# Minibinder design review: a DUF3892 domain-containing protein

The target is a DUF3892 domain-containing protein from a Nitrosopumilales archaeon.

Target sequence: MTNLLITCKQESEGRITHVEVQDAGMQPISQVIAWIDSGHSFYALENYERAIVHKKQHPESKRWFLTTNPDDTNENNLDFLPTCK

Starting binder: QLLSKEQIARLVAILREQMAVMEGSKDPTVKRVYRHFARFIENVEAGREITRYNYLQNLPALKFLLRRARKIGDKELVEATEKAIARLKAIQ

A model of the two together, with the target as the first chain:
Amino acid sequence: MTNLLITCKQESEGRITHVEVQDAGMQPISQVIAWIDSGHSFYALENYERAIVHKKQHPESKRWFLTTNPDDTNENNLDFLPTCK
Amino acid sequence: QLLSKEQIARLVAILREQMAVMEGSKDPTVKRVYRHFARFIENVEAGREITRYNYLQNLPALKFLLRRARKIGDKELVEATEKAIARLKAIQ
């Protein structure tokens, strides 16, 4: 797998739990993180602009999550993903 | 799917009215959502095709804004954002 598009999200309790990966279907974020760890790349679109998806660990809970803003210097484009149907 | 010119015009009007309520805010989250709407309008003005997907990204942005407005206690922004959400859904 090379550079895969995330098209929509599902949330529970304000957290993304699943995303739809174009041509690979609905995936739990743990699967996407495993793919990132094996060297695959993911991106999301906001108004036609690509943003690379990274994994990040929450500093307090230590839970891994997905973000396009790993260094807190930009915007997290995943906030605006539509909800999957 | 592509939105009609009338649907796009209605959407832009909704977003511009919402942006007027947001303008001048010092809150980083409000400023972030403002930039998202501004970029969307830039794409419309540049003549890009506006799909249903592109337009639907404005709904999560409004919901994100609504959560922030409630958290910071900005009652005017809460009311404006709730109204904008309802108006945007009516286009769909």

All structures and outcomes here are computed predictions, and none comes from an experiment.

## The surface around target E46 and Y48

The H36S/Q57N design is predicted to bind far more weakly than the reference, initially the starting binder. Binder H36, in helix 2, hydrogen-bonds to target E46 and rests against E46 and F80, while binder Q57, in helix 3, hydrogen-bonds to the target's L45 backbone. Both replacements are shorter and may fall short of these partners, but the design has no reliable placement to inspect.

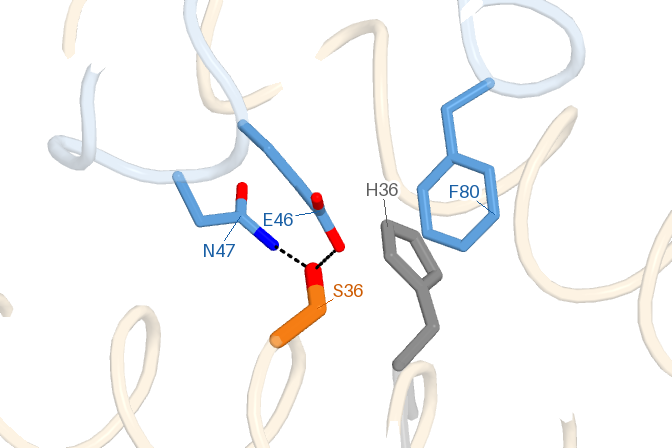
H36S near target E46, N47 and F80, with the old side chain gray, the new one orange and target residues blue. Dashes in these pictures mark polar contacts in a single prediction; the description keeps to bonds found in a majority of the models.

Benchmarked against the reference, H36R/N43D/R48F ranks far lower for predicted binding. Besides replacing the histidine, it changes binder N43 in helix 2 and R48 in the following loop, both of which lie against target Y48. The model cannot settle on a binding mode, so the responsible edit is unclear.

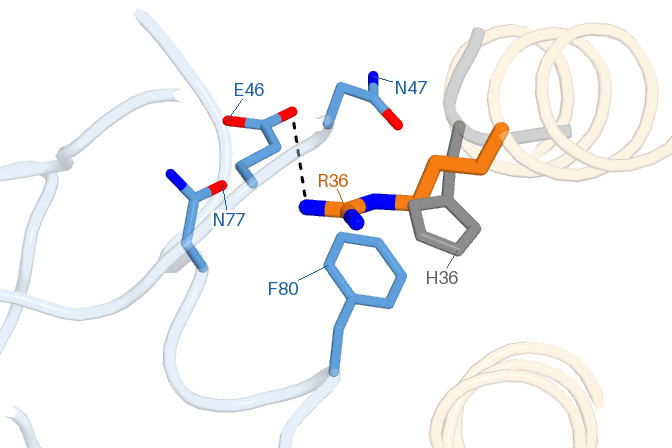
H36R with target E46, N47, N77 and F80.

As far as predicted binding goes, R39Y/N43Q is about neutral. In helix 2, Y39 trades arginine's salt bridge to target E49 for a hydrogen bond and adds contact with target N47, while binder Q43 stays against target Y48. That salt bridge appears replaceable.

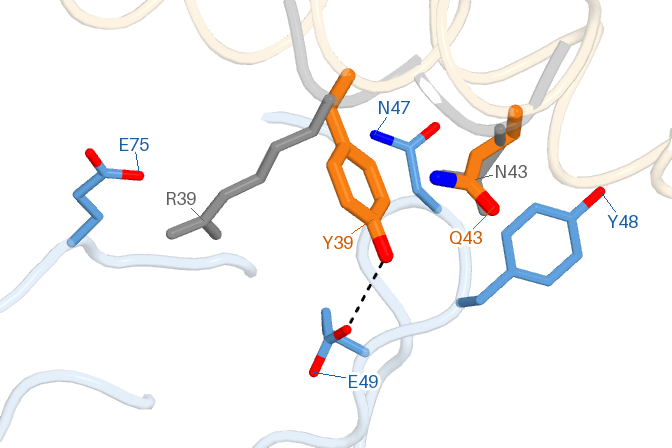
R39Y and N43Q with target N47, Y48, E49 and E75.

I50K/N54Q/Q57E is a predicted regression from the reference. Binder loop residue I50 only grazes target Y48, whereas N54, in helix 3, leans on it and hydrogen-bonds to it. Glutamate at binder 57 lacks the amide that can donate to a backbone carbonyl, a possible cost, though the new placement is too uncertain to confirm this.

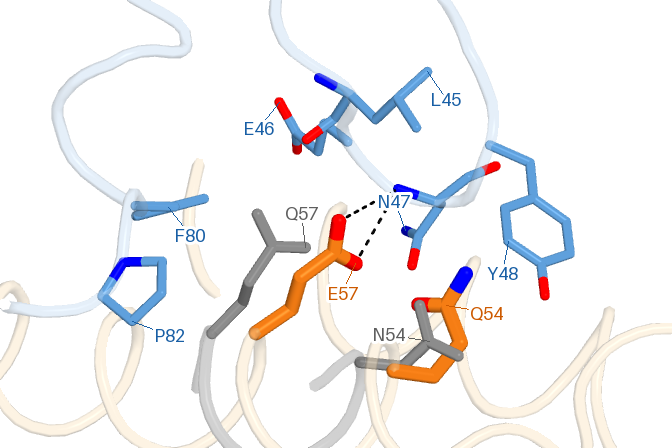
Q57E and N54Q with target L45, E46, N47, Y48, F80 and P82.

Judged against the reference, H36M/R48V/A61L confers greatly diminished binding in the model, with no trustworthy docking. Methionine cannot reproduce histidine's hydrogen bond to target E46, and valine shortens the side chain beside target Y48. Leucine may also crowd the spot where binder A61, in helix 3, meets target F80.

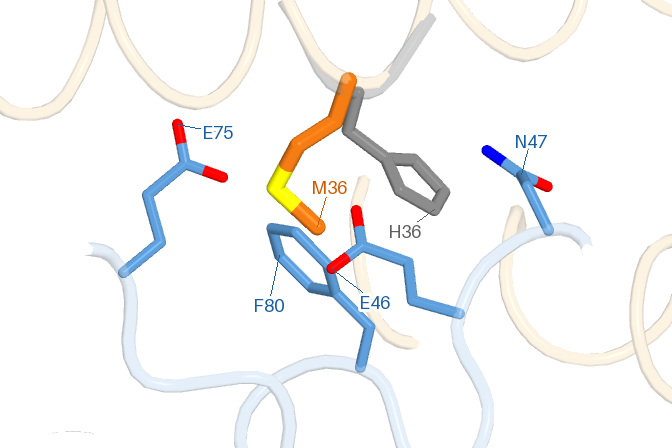
H36M, laid onto the earlier design's pose, with target E46, N47, E75 and F80.

## The flanks of the binding site

If R35K/E49D/F64L goes ahead, the reference is expected to be roughly matched as a binder. Neither residue at 35, in helix 2, engages the target consistently. Binder loop position 49 keeps its backbone hydrogen bond to target Y48, and L64, in helix 3, covers target D79 and F80 as phenylalanine does. Binder Q57 adds contact with target P82 and a hydrogen bond to the F80 backbone, without evident benefit.

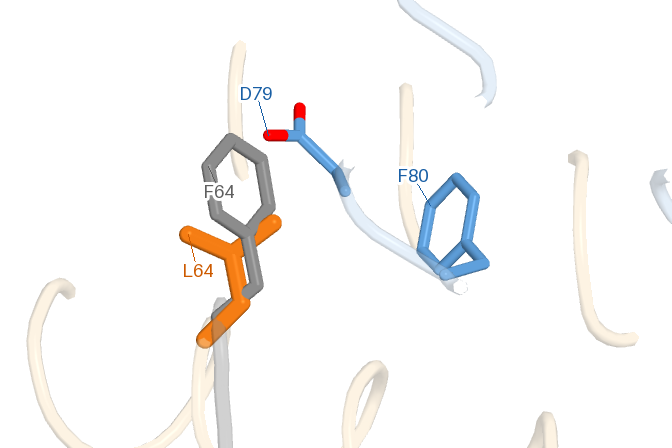
F64L with target D79 and F80.

The R48L/E49Q design is essentially no different from the reference in predicted binding. Leucine lies against target Y48 much as arginine does, and binder Q49 keeps the backbone hydrogen bond. Neither loop contact seems to need a charge.

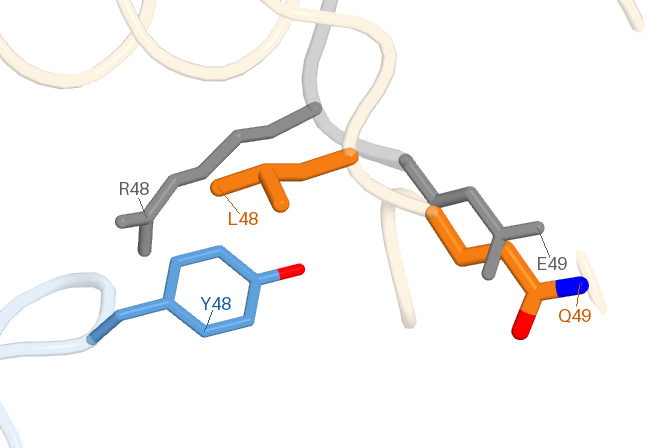
R48L and E49Q beside target Y48.

Compared with the reference, R32T/R35K/R39N ranks far lower for predicted binding and finds no dependable placement. It removes arginines along helix 2, including R32, which lies across target E75 and F80. Since earlier designs tolerate R35K and a tyrosine at 39, suspicion falls on the short threonine, although R39N or the combined loss could matter.

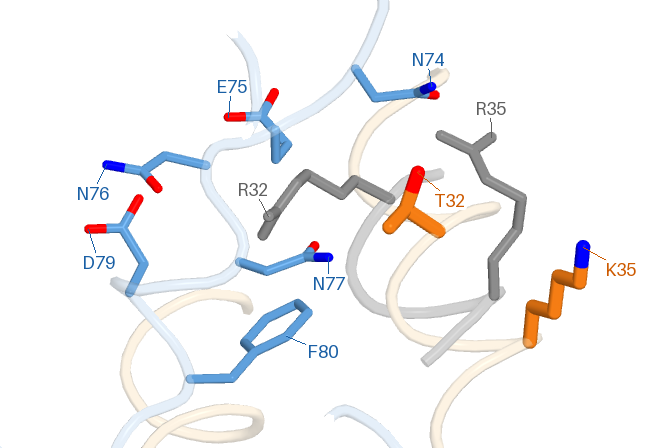
R32T and R35K with target N74, E75, N76, N77, D79 and F80.

## Target F80 and its neighbors

For predicted binding, N54H/F64Y is beneficial, and it becomes the reference. Binder H54 gives up the hydrogen bond to target Y48 but lies against both N47 and Y48, a surface that may suit a flat ring. Binder Y64 stays on target D79 and F80 and brings a hydroxyl to this partly polar patch. Binder Q57 gains the same contacts as in the neutral R35K/E49D/F64L design, so those alone are an unlikely explanation.

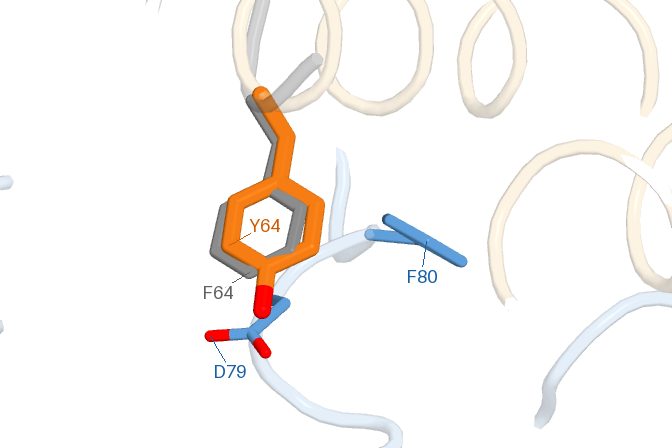
F64Y with target D79 and F80.

R48K/P60A/K63E is a large predicted improvement on the reference and takes its place. Binder K48 keeps contact with target Y48. In helix 3, A60 meets target F80 as proline does, and E63 brushes target T83, where lysine has no lasting contact.

The contacts mostly change elsewhere. Binder T29 and the backbone of P28, in helix 2, now hydrogen-bond to target N74, and binder Y53, in helix 3, moves from target L45 to a hydrogen bond with the T7 backbone. Removing a proline may regularize helix 3 and reseat the binder, but no design isolates that edit.

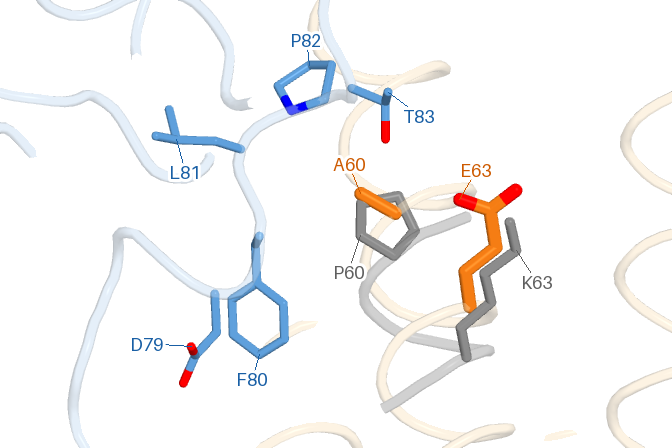
P60A and K63E with target D79, F80, L81, P82 and T83.

Judged against this reference, E49R/L56I sharply reduces predicted binding. The binder keeps its backbone hydrogen bond from 49 to target Y48, and position 56, in helix 3, still touches target P82. Yet the hydrogen bonds to target N74 and T7 disappear. The local contacts do not explain this; the charge reversal or a beta-branched residue in the helix might shift the binder.

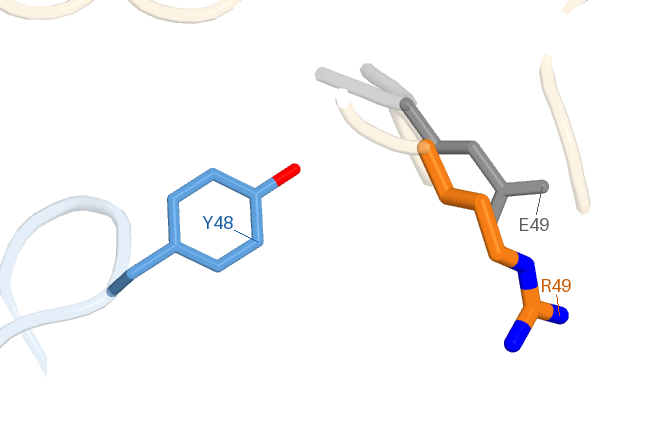
E49R beside target Y48.

If H36R/E49D/Y64L goes ahead, the reference is expected to remain the better binder. Binder R36 forms a salt bridge with target E46, but binder R32 loses its own bridge there and turns to target D79 and the N76 backbone, so the arginines may compete. Binder D49 keeps its backbone bond. L64 touches only target F80, giving up the hydrogen bond that the reference's tyrosine makes to D79. The bonds to target N74 also go.

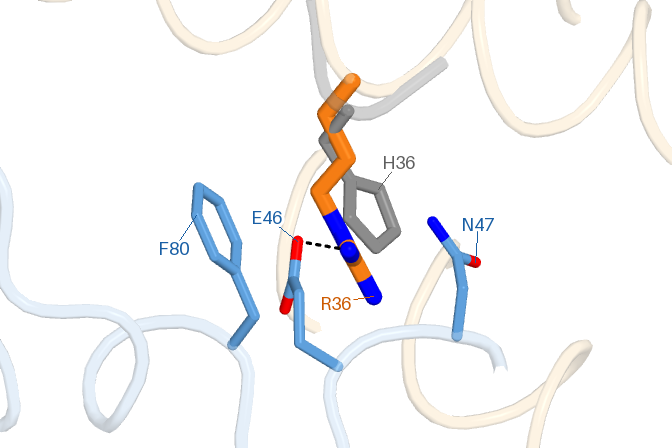
H36R with target E46, N47 and F80.

The H36L/L56A/Q57S design is a much weaker predicted binder than the reference, and its position on the target is unresolved. In the reference, binder Q57 hydrogen-bonds to the backbones of target L45, N47 and F80, a span probably beyond serine. Leucine at 36 cannot hydrogen-bond to target E46, and alanine at 56 offers target P82 less surface.

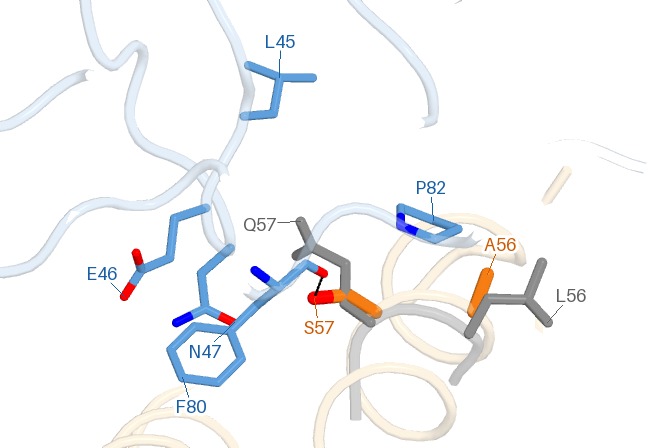
Q57S and L56A with target L45, E46, N47, F80 and P82.

## The target's N74 loop and the central groove

Benchmarked against the reference, P28I/R32Y ranks lower for predicted binding. Binder I28 touches target N74, but the hydrogen bonds from 28 and T29 are gone, as is binder Q57's bond to target F80. Y32 lies against target E75, N76 and F80 and hydrogen-bonds to N77. These contacts may not repay the loss of arginine's salt bridges to target E46 and E75.

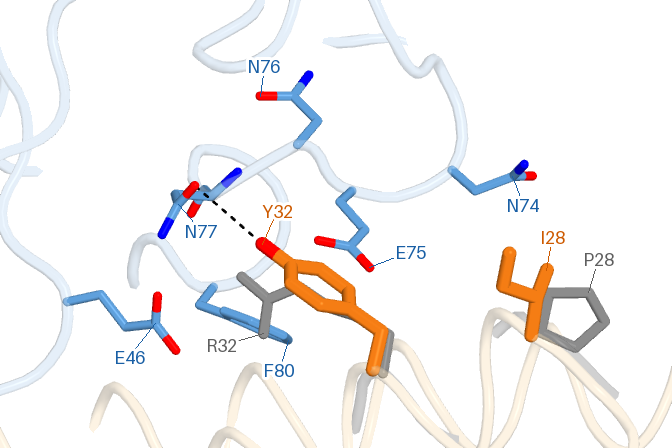
R32Y and P28I with target E46, N74, E75, N76, N77 and F80.

In terms of predicted binding, H36R/E42Y/Q57N is strongly detrimental. Binder position 42, in helix 2, stays clear of the target with either residue. R36 again pairs with target E46 while binder R32 loses that partner. The shorter N57 keeps only the backbone bond to target F80, suggesting that glutamine's length matters. Binder Y53 returns to target L45, and the bonds to target N74 are lost.

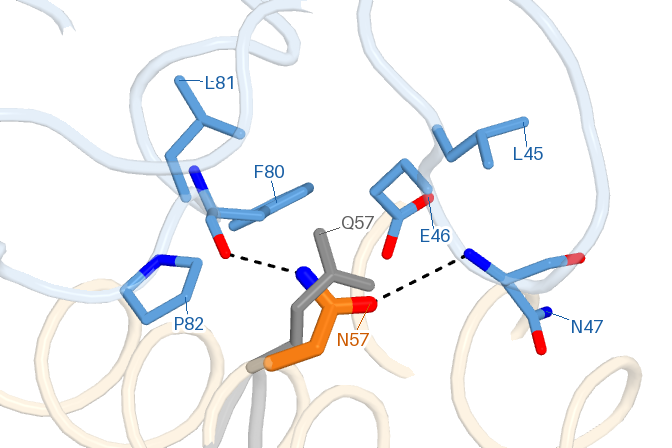
Q57N with target L45, E46, N47, F80, L81 and P82.

R32S/A61R is a large predicted regression from the reference. Binder S32 makes only a hydrogen bond to target E75, forfeiting the salt bridges and contact with F80. Binder R61 stays on target F80, bridges to E46 and hydrogen-bonds to N47. However, binder R35 loses its salt bridge to target E75, the N74 bonds break, and binder Y53 reverts to target L45. Charge supplied from helix 3 does not appear to substitute for R32.

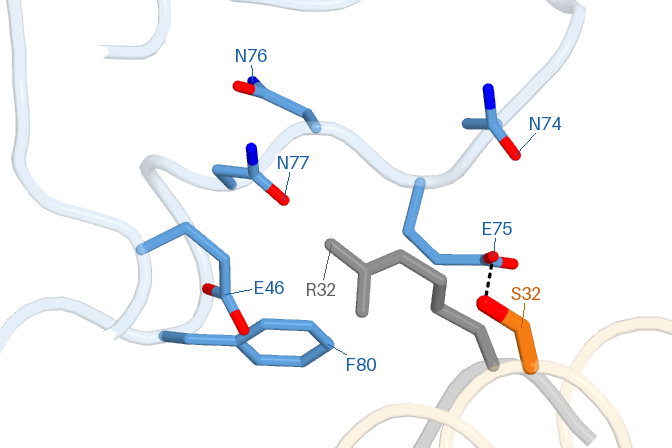
R32S with target E46, N74, E75, N76, N77 and F80.

Judged against the reference, L56Y/Q57K confers much poorer predicted binding. Binder Y56 still meets target P82. K57 touches P82 too, but keeps only the L45 bond from glutamine's backbone network, perhaps because lysine can donate hydrogen bonds but cannot accept them. Binder R32 swings from target E46 toward D79 and N76, and the N74 bonds are again lost.

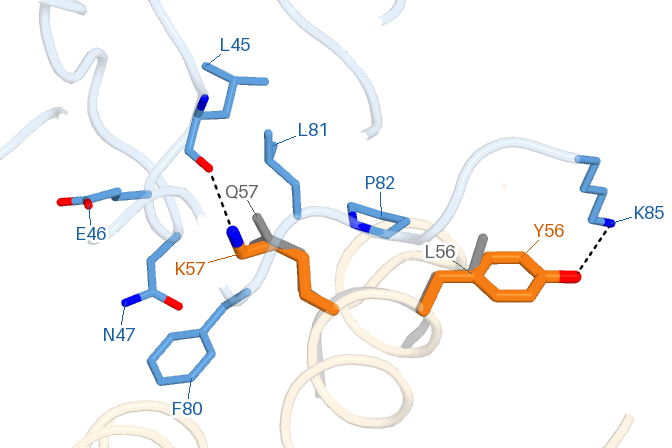
Q57K and L56Y with target L45, E46, N47, F80, L81, P82 and K85.

## What the target asks of a binder

The best design carries R48K/N54H/P60A/K63E/F64Y. It is predicted to bind far better than the starting binder, with a confidently modelled interface.

Final binder: QLLSKEQIARLVAILREQMAVMEGSKDPTVKRVYRHFARFIENVEAGKEITRYHYLQNLAALEYLLRRARKIGDKELVEATEKAIARLKAIQ

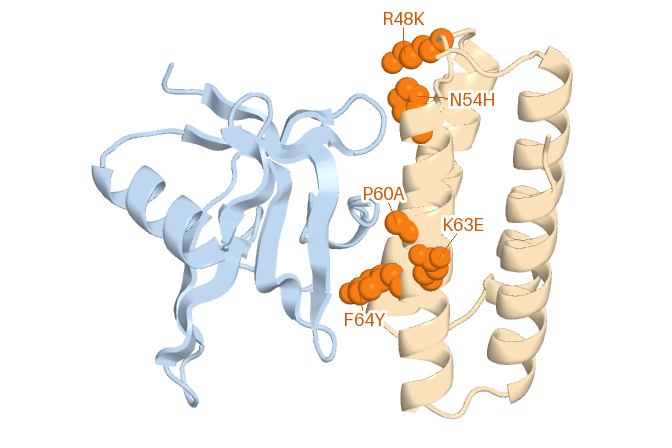
The whole final complex, with the target pale blue, the binder pale orange and side chains that differ from the start as orange spheres.

The predictions favor surrounding target F80 with binder R32, V33, H36, Q57, A60, A61 and Y64. Position 32 appears to need a long, positive side chain that reaches target E46 and E75. Position 36 suits a ring that hydrogen-bonds to E46, and 57 an amide long enough to span the target's backbone. Every design replacing R32, H36 or Q57 fares worse, although always with other edits alongside.

Around that core, the model favors alanine at binder 60 and 61, tyrosine at 64 beside target D79, histidine at 54 against target N47 and Y48, and leucine at 56 on target P82. Binder P28 and T29 are worth keeping, because their bonds to target N74 arrive with the largest predicted gain and vanish in every later design that can be placed. Binder positions 39, 43, 48 and 49 tolerate some substitutions in the starting design.

The predictions argue against shortening binder 32 or 57, charging 57, enlarging 61, or pairing arginine at 49 with isoleucine at 56. They also discourage adding arginine near target E46 at binder 36 or 61, since each such design has weaker predicted binding even when the new salt bridge forms.